Reading side-chain swaps in an antibody against a carbonic anhydrase

The target is a carbonic anhydrase from Chloroflexota, possibly one domain of it: MAQSDTPPMNYTQALARLIEGNRRYVAMRQQYPRQTLAHRQILLEGQRPFAAVLSCSDSRVPSELIFDQGLGDLFVVRIAGHVPSPLVLGSLEFAVHSLEVPLVMVVGHSQCGAVSAVIKGETMPGHIHRLTEVLQPAVDAVRTLPGDLLDNAIRESSRMTVGYLLEQSPILRQAVEEDRIKVVPAYYSLKDGSVEVLP

The starting antibody Fv, numbered sequentially along each chain, is: VH: EVQLVQSGAEVKKPGASVKVSCKASGYTVDYFFIHWVRQAPGQGLEWIGGIYFHNGNTFYRRKFQGRVTMTADTSTSTVYMELSSLRSEDTAVYYCARETVMSPYYLGYWGQGTLVTVSS VL: DVQVTQSPSSLSASVGDRVTITCRSSQSLLYGDGKNKFSWYLHKPGKAPQLLIYEVSKRASGVPDRFSGSGSGTDFTLTISSLQPEDFATYYCQQYDKLLITFGQGTKVEIK

The predicted pose of the binder on its target:
Amino acid sequence: MAQSDTPPMNYTQALARLIEGNRRYVAMRQQYPRQTLAHRQILLEGQRPFAAVLSCSDSRVPSELIFDQGLGDLFVVRIAGHVPSPLVLGSLEFAVHSLEVPLVMVVGHSQCGAVSAVIKGETMPGHIHRLTEVLQPAVDAVRTLPGDLLDNAIRESSRMTVGYLLEQSPILRQAVEEDRIKVVPAYYSLKDGSVEVLP
Amino acid sequence: EVQLVQSGAEVKKPGASVKVSCKASGYTVDYFFIHWVRQAPGQGLEWIGGIYFHNGNTFYRRKFQGRVTMTADTSTSTVYMELSSLRSEDTAVYYCARETVMSPYYLGYWGQGTLVTVSS
Amino acid sequence: DVQVTQSPSSLSASVGDRVTITCRSSQSLLYGDGKNKFSWYLHKPGKAPQLLIYEVSKRASGVPDRFSGSGSGTDFTLTISSLQPEDFATYYCQQYDKLLITFGQGTKVEIK
Repeated sequence: MAQSDTPPMNYTQALARLIEGNRRYVAMRQQYPRQTLAHRQILLEGQRPFAAVLSCSDSRVPSELIFDQGLGDLFVVRIAGHVPSPLVLGSLEFAVHSLEVPLVMVVGHSQCGAVSAVIKGETMPGHIHRLTEVLQPAVDAVRTLPGDLLDNAIRESSRMTVGYLLEQSPILRQAVEEDRIKVVPAYYSLKDGSVEVLP
Repeated sequence: EVQLVQSGAEVKKPGASVKVSCKASGYTVDYFFIHWVRQAPGQGLEWIGGIYFHNGNTFYRRKFQGRVTMTADTSTSTVYMELSSLRSEDTAVYYCARETVMSPYYLGYWGQGTLVTVSS
Repeated sequence: DVQVTQSPSSLSASVGDRVTITCRSSQSLLYGDGKNKFSWYLHKPGKAPQLLIYEVSKRASGVPDRFSGSGSGTDFTLTISSLQPEDFATYYCQQYDKLLITFGQGTKVEIK
């Protein structure tokens, strides 16, 4: 692992850093940090990301860009629909257990195609149906609520994914119970670029 | 560990209502469904309906629509099922059961059951 | 609505026997990979039901290897490879479709 004189971040500081980076992104004031050749050479000694991000594979949702972070800053897991699976769990457990990241953020995004397919009731070929099946409970949980069904379902799927991670991972659950990490749901707006942490 | 603890047995007369409670514990976040299933003497399991605990949204089997009301109180971690206009056919053990998160297909956690007896 | 028919309604067996229970759905809910949202439960008098098999063939935590599930389309099977004394119970299958939960009528497994 990379050695540093800087004390490890706690989850409050990690969250503030992500949100501040996103504010720069929204305001078009990106600093493009930690992307130099010298920084790449420092990372040969190891990585010390300050947060893990689970987000959609949608090409419009690149974590380092929307949070204005650089090389080595984030541990990133991307999968269509930001859905969990045993391998997603394993990746996030590695980030928490082995890399000691203090924050896990699950980021849903507006106009998510995977959630939209669930709402439309589309029959999906191949293994694509495994994505829509995992997302169905979120749609069901909010179907009769007022407002935009797609937006409501995307937000709820981020929450349910956090619930899944904590229910299915003793490592993540114990870390939360010991106040070592937080696992938080979030929503990214394609329209204005903002990331909102969900309650 | 996730646990569901139900209220005690009830004896009711035809035409009355019954309200059974189900207190949940051992969860970290409240993003899950609770279902109610009953078993009448000599009969199989019968699904009644369910509720999403986080927002209170409900869904009922058509047979029970109009007679059943489910509510959730997140402050006390408790779900309630009220069945009205009771008939002798409603005599059963009533179970609450919880899905695993994002896997609503499977009732992995069950309460101990509440016997409701409807007799004149 | 989907209907689930379970057979047999009861059976008698001895410890060590292989037991097979079947369920048939009125509709195929087959996905592209041939899998359905189908589960099996064990229920003993005075106890809460217990999940045995989920997603057709996956054993729930703590369920012994002698329990296995199979099937696709409309036909599903629970097999107990070598019946043990604690396995005398009523078994239910369950199908899920858009929040509708449907149980089979049950199969009572009795000691011969």

Every structure and outcome here is a computed prediction, not a measurement.

What's the verdict on swapping Y to V at position 52 and T to H at position 100, both in the heavy chain? Very unfavourable, with far weaker predicted binding. In the template, meaning the best design so far, Y52 in CDR-H2 rests against target A141, E156 and M160 and hydrogen-bonds to E156, while T100 in CDR-H3 only grazes target E167. Valine has neither tyrosine's reach nor its hydroxyl, a plausible cost, but the variant cannot be placed reliably on the target. The template stays.

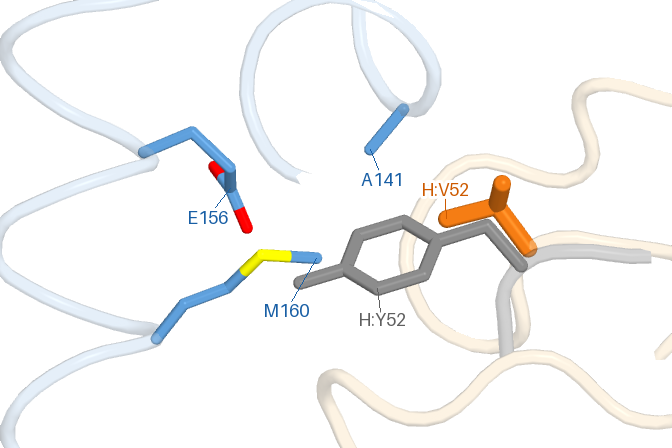
Heavy-chain Y to V at position 52, overlaid on the earlier pose, with the old side chain gray, the new one orange, and target A141, E156 and M160 blue. These views use one predicted model apiece and draw its polar contacts as dashes; some don't hold up in repeat predictions, and the text doesn't count them.

What do heavy-chain F to Y at position 32 and V to P at position 101 do to the interaction? They loosen it greatly in the prediction, and both are dropped. F32 has no lasting target contact, but V101 lies against target G163, Y164 and E167, and its backbone hydrogen-bonds to E167. Proline lacks an amide hydrogen and restricts the backbone, so it may disrupt that bond, though there is no dependable structure to check.

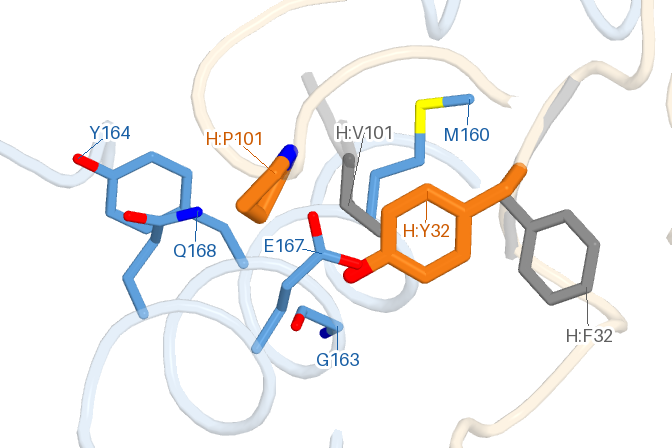
Heavy-chain V to P at position 101 and F to Y at position 32, overlaid on the earlier pose near target G163, Y164 and E167.

Do heavy-chain Y to E at position 31 and Y to I at position 52 push predicted affinity up or down? Far down, so neither is kept. Y31 in CDR-H1 covers target R159 and M160, and Y52 meets the same methionine. Glutamate might seem a good partner for arginine, but losing both rings around M160 probably outweighs any attraction. How this variant would sit is uncertain.

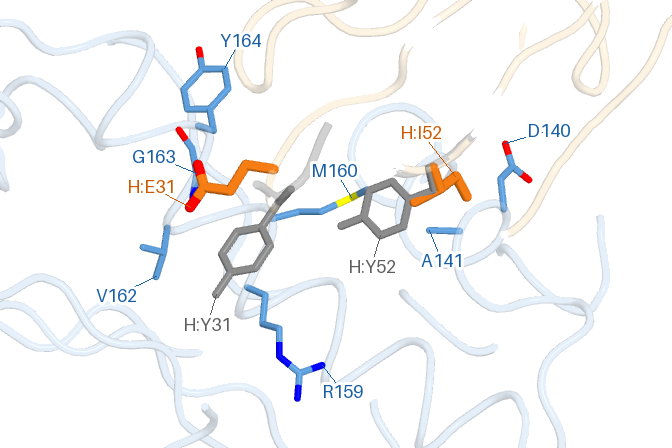
Heavy-chain Y to E at position 31 and Y to I at position 52, overlaid on the earlier pose near target A141, R159 and M160.

With heavy-chain M to D at position 102 and Y to R at position 109, is modelled binding stronger or weaker? Much weaker, and the template stands. M102 nestles among target V134, M160 and Y164, whereas Y109 only brushes target E167. No trustworthy pose emerges, but putting a short, charged aspartate into that hydrophobic patch is the likelier problem.

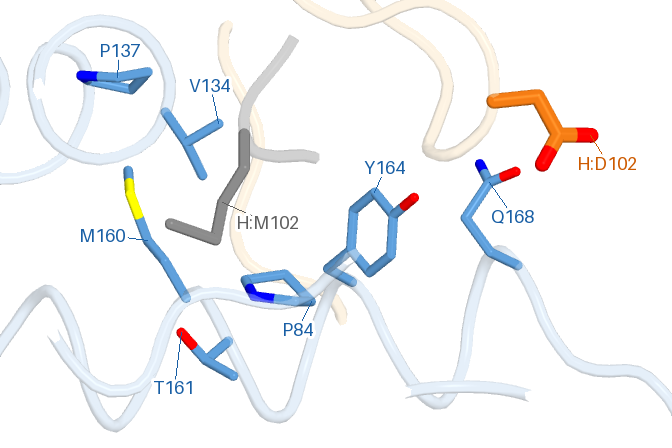
Heavy-chain M to D at position 102, overlaid on the earlier pose among target V134, M160 and Y164.

How would you judge heavy-chain V to Y at position 29 with T to R at position 100? Favourable: predicted binding improves, and both swaps enter the template. V29 in CDR-H1 scarcely reaches target G163 and L166, while tyrosine settles against both and hydrogen-bonds to target E167. Glycine has no side chain, so it leaves room on a helix for a flat ring. R100 still only grazes E167, so the contacts point to the tyrosine, although this round does not separate the swaps.

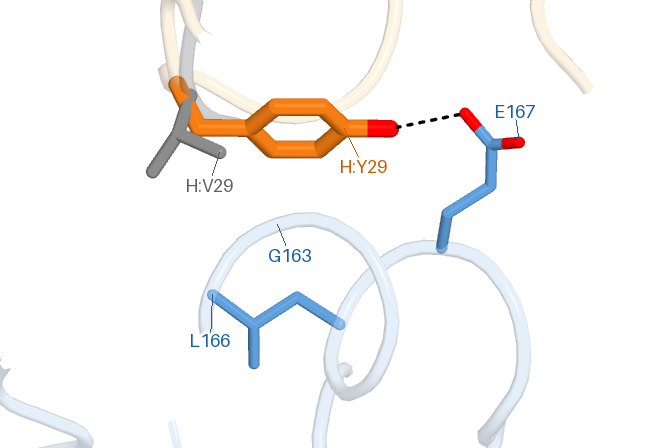
Heavy-chain V to Y at position 29, with target G163, L166 and E167.

What happens to the interaction with heavy-chain F to R at position 33 and light-chain G to Q at position 32? It is predicted to loosen sharply, and the pair is discarded. Heavy-chain F33 sits against target D140, A141 and M160. Arginine could in principle pair with the aspartate, but probably suits the two nonpolar residues poorly. Light-chain G32 skims target M124, H129 and E133, where glutamine might crowd. Without a reliable pose, either could be responsible.

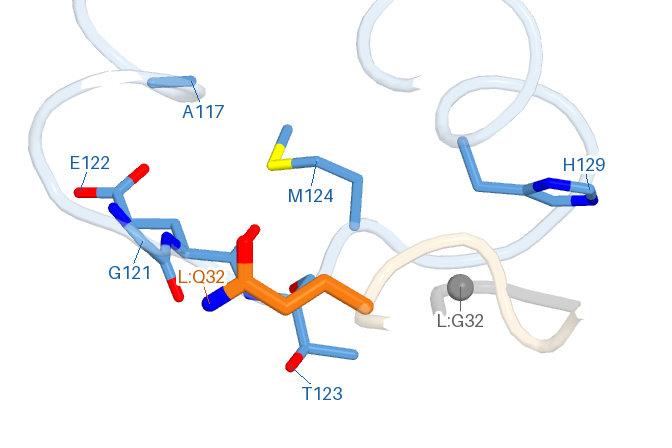
Light-chain G to Q at position 32, overlaid on the earlier pose near target T123, M124 and H129.

Which way would you expect affinity to move with heavy-chain Y to W at position 52 and N to F at position 57? Steeply down, by prediction, so the template is unchanged. N57 hydrogen-bonds to target T144 and the backbone of A141, which a phenylalanine side chain cannot do. Tryptophan keeps position 52 aromatic but is bulkier and lacks a hydroxyl for target E156. Lost polar bonds are a reasonable guess, since the variant's placement is unresolved.

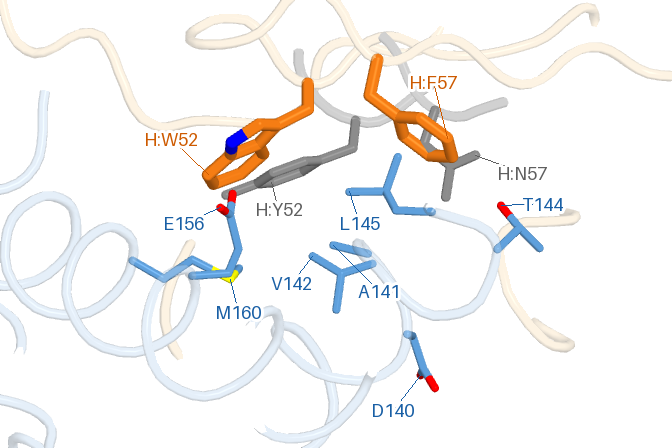
Heavy-chain N to F at position 57 and Y to W at position 52, with target A141, T144, E156 and M160.

Which word fits heavy-chain Y to L at position 52 with light-chain D to H at position 33: stronger or weaker? Weaker, by a wide predicted margin, and neither carries forward. Light-chain D33 touches target H129 but lies near the like-charged E133, so removing its charge looks attractive. Leucine, however, gives up the ring and hydroxyl of Y52. There is no convincing pose, but repeated losses whenever Y52 changes suggest that it matters.

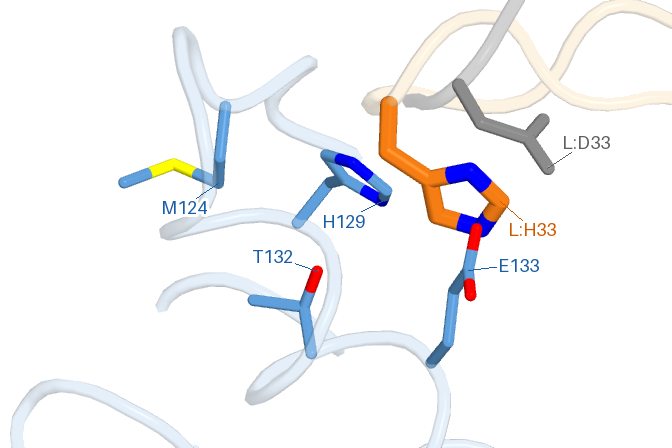
Light-chain D to H at position 33, overlaid on the earlier pose near target H129 and E133.

What's the verdict on light-chain G to S at position 32 and K to Y at position 37? Neutral: predicted binding is about the same, and the template stays. Serine gains contact with target G121, while tyrosine gives up the salt bridge from K37 to target E133. Either the effects cancel or this edge of the interface contributes little.

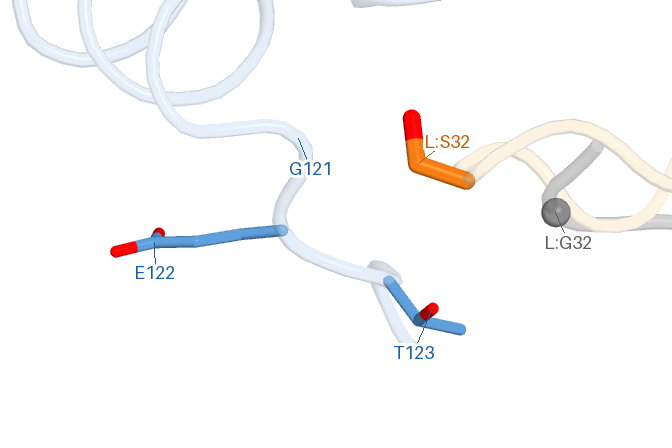
Light-chain G to S at position 32, with the old binder overlaid on the new pose near target G121, E122 and T123.

What do heavy-chain F to Y at position 32 and E to M at position 99 do to the interaction? They loosen it severely in the model and are left behind. Neither position steadily touches the target, before or after. Elsewhere, heavy-chain Y31 loses its packing with target M160, as does heavy-chain V101 with target Y164 and E167. A new salt bridge from heavy-chain R100 to target E167 and a hydrogen bond from the light-chain G32 backbone to target H129 do not compensate. The swapped residues may help shape the loops from behind.

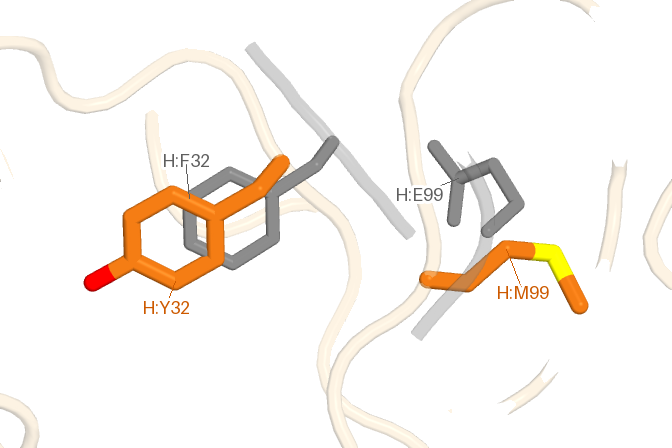
Heavy-chain E to M at position 99 and F to Y at position 32, with no target residue near enough to draw.

Do light-chain E to V at position 55 and L to I at position 99 push predicted affinity up or down? Neither direction, it seems, so the template holds. Valine removes a negative charge near target E133. Isoleucine draws back from target D140, which gains a hydrogen bond from heavy-chain Y105. These may be small changes that offset one another.

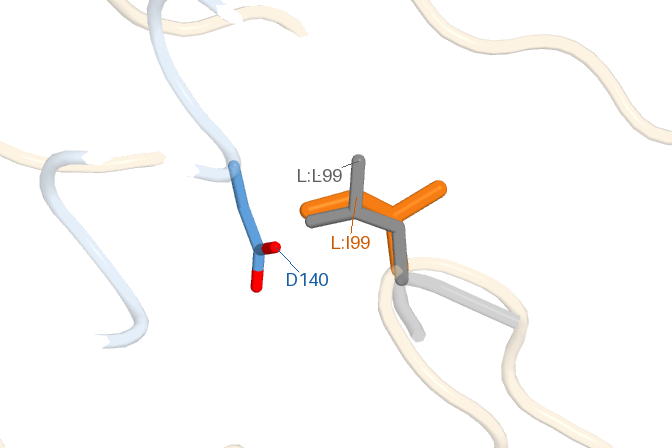
Light-chain L to I at position 99, with target D140.

Is binding stronger or weaker with heavy-chain Y to G at position 27 and V to F at position 101? Weaker, the prediction says, and both are set aside. F101 keeps the backbone bond to target E167, but its packing shifts from E167 to M160. Position 27 has no regular target contact, though glycine could make CDR-H1 floppier. The contacts do not settle which swap is at fault.

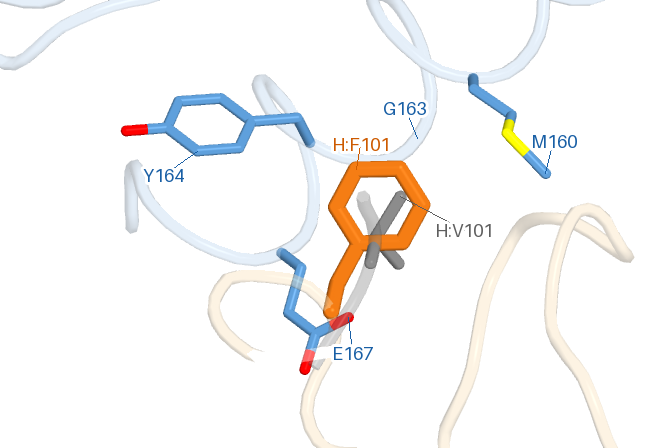
Heavy-chain V to F at position 101, with target M160, G163, Y164 and E167.

How would you rate heavy-chain Y to F at position 29 with light-chain G to S at position 32? Neutral, with modelled binding essentially unchanged and the template retained. Phenylalanine loses the hydrogen bond to target E167 but lies against G163, L166 and E167, hinting that the ring matters more than the hydroxyl. The serine makes only glancing contacts, and light-chain Y96 loses its hydrogen bond to target D140 without evident cost.

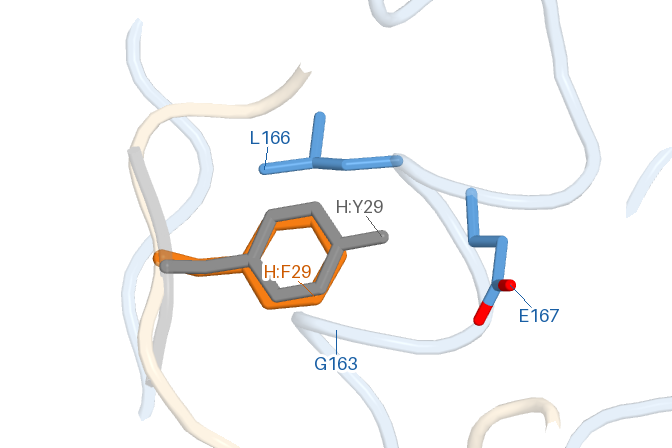
Heavy-chain Y to F at position 29, with target G163, L166 and E167.

What if heavy-chain Y to F at position 29 comes instead with heavy-chain R to I at position 100? The predicted interaction loosens, so the pair is not kept. F29 still covers target G163 and L166, but neither new residue engages target E167. Since the previous round tolerates phenylalanine, suspicion falls on isoleucine or on the combination.

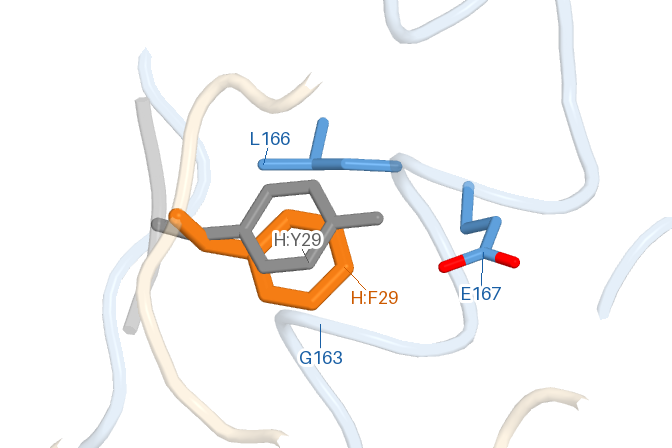
Heavy-chain Y to F at position 29, beside target G163, L166 and E167.

In your opinion, do heavy-chain P to H at position 104 and G to P at position 108 move affinity up or down? Up, in the prediction, and both join the template. H104 in CDR-H3 keeps proline's contact with target P137 and adds a hydrogen bond to target D140, while light-chain Y96 loses its own bond to that aspartate. Histidine offers both a flat face and a donor for a carboxylate. P108 makes no steady target contact but may stiffen the loop, so the credit cannot be assigned to one swap.

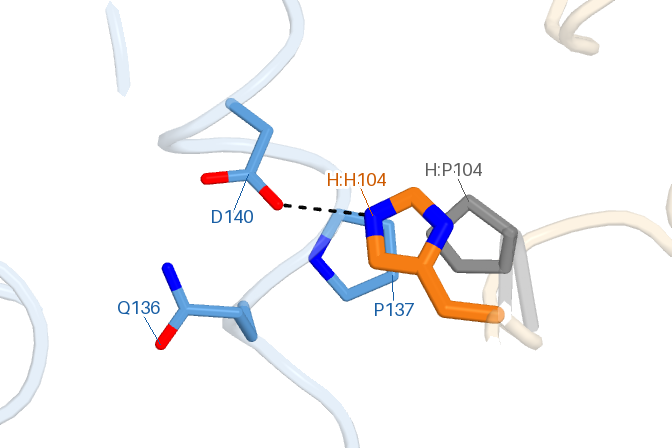
Heavy-chain P to H at position 104, with target Q136, P137 and D140.

Would you pick stronger or weaker for heavy-chain V to Y at position 101 with Y to V at position 109? Far weaker, as modelled, and the template remains. Y101 keeps the backbone bond to target E167 but loses contact with M160, and V109 no longer brushes E167. Heavy-chain Y29 leaves target G163 and E167 for V162 and the backbone of V183. Positions 29 and 101 share a stretch of target helix, so the larger residue may displace its neighbour.

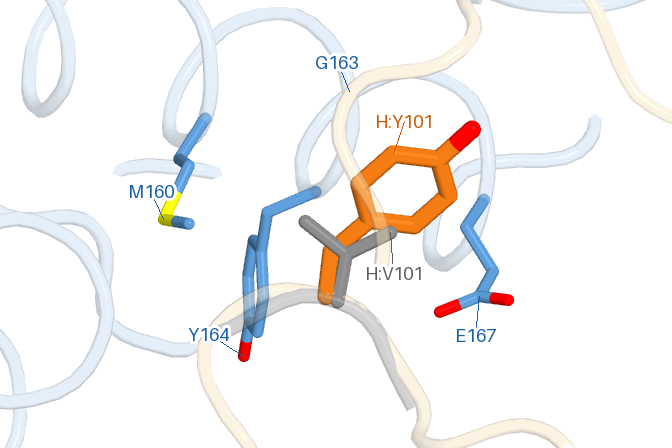
Heavy-chain V to Y at position 101, with target M160, G163, Y164 and E167.

What's the verdict on heavy-chain Y to F at position 29 with R to P at position 100? Neutral: computed binding holds, and the template is kept. The ring again lies against target G163, L166 and E167 without a hydrogen bond, and proline just grazes E167. Heavy-chain Y27 and N55 gain contact with target E167 and L145, respectively. A positive charge at position 100 thus seems dispensable, and the earlier loss with isoleucine may reflect shape or context.

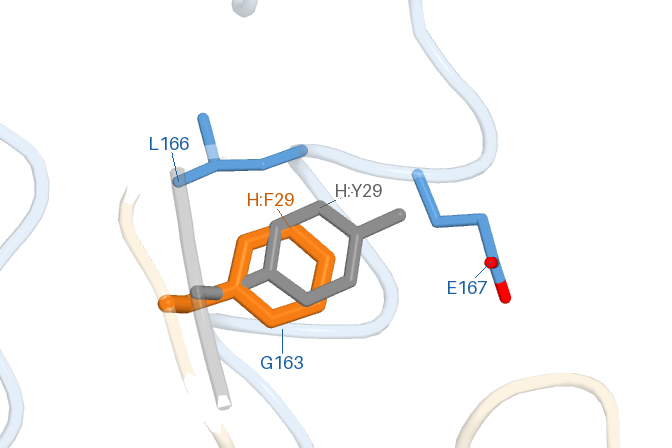
Heavy-chain Y to F at position 29, near target G163, L166 and E167.

The best design overall carries four heavy-chain swaps: V to Y at position 29, T to R at position 100, P to H at position 104 and G to P at position 108. Its interface is modelled with confidence, and its predicted binding is far better than the start's.

Its sequence is: VH: EVQLVQSGAEVKKPGASVKVSCKASGYTYDYFFIHWVRQAPGQGLEWIGGIYFHNGNTFYRRKFQGRVTMTADTSTSTVYMELSSLRSEDTAVYYCARERVMSHYYLPYWGQGTLVTVSS VL: DVQVTQSPSSLSASVGDRVTITCRSSQSLLYGDGKNKFSWYLHKPGKAPQLLIYEVSKRASGVPDRFSGSGSGTDFTLTISSLQPEDFATYYCQQYDKLLITFGQGTKVEIK

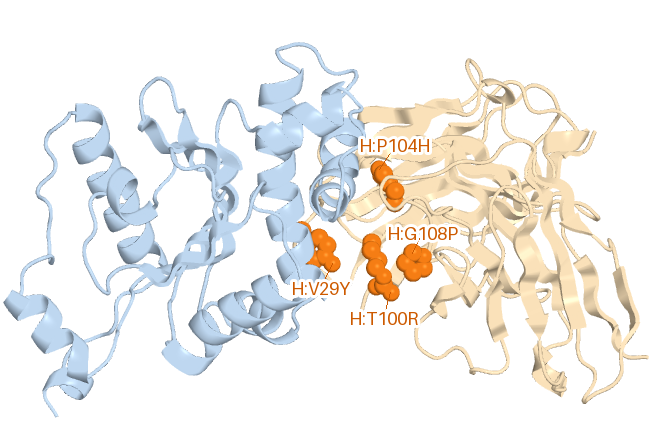
The whole final complex, with the target pale blue, the binder pale orange and the side chains that differ from the start as orange spheres.

Against this target, the predictions favour a heavy chain that surrounds target M160 with aromatic and nonpolar side chains: Y31, F33, Y52, V101 and M102. They favour a ring at heavy-chain position 29, tyrosine or phenylalanine, over target G163 and L166, with a compact valine beside it at position 101. Polar partners border this core. Heavy-chain R98 and the V101 backbone hold target E167, Y52 bonds to target E156, N55 and N57 bond to the backbone of target A141, and H104, accompanied by P108, reaches target D140. The light chain appears to play a smaller part.

Because the swaps come in pairs, the cautions are inferences. The predictions argue against replacing heavy-chain Y52, putting charges at heavy-chain positions 31, 33 or 102, removing the amide at 57, or placing proline or a large ring at 101. They also favour leaving heavy-chain F32 and E99 alone, since residues with no steady target contact may still support those that carry the interface.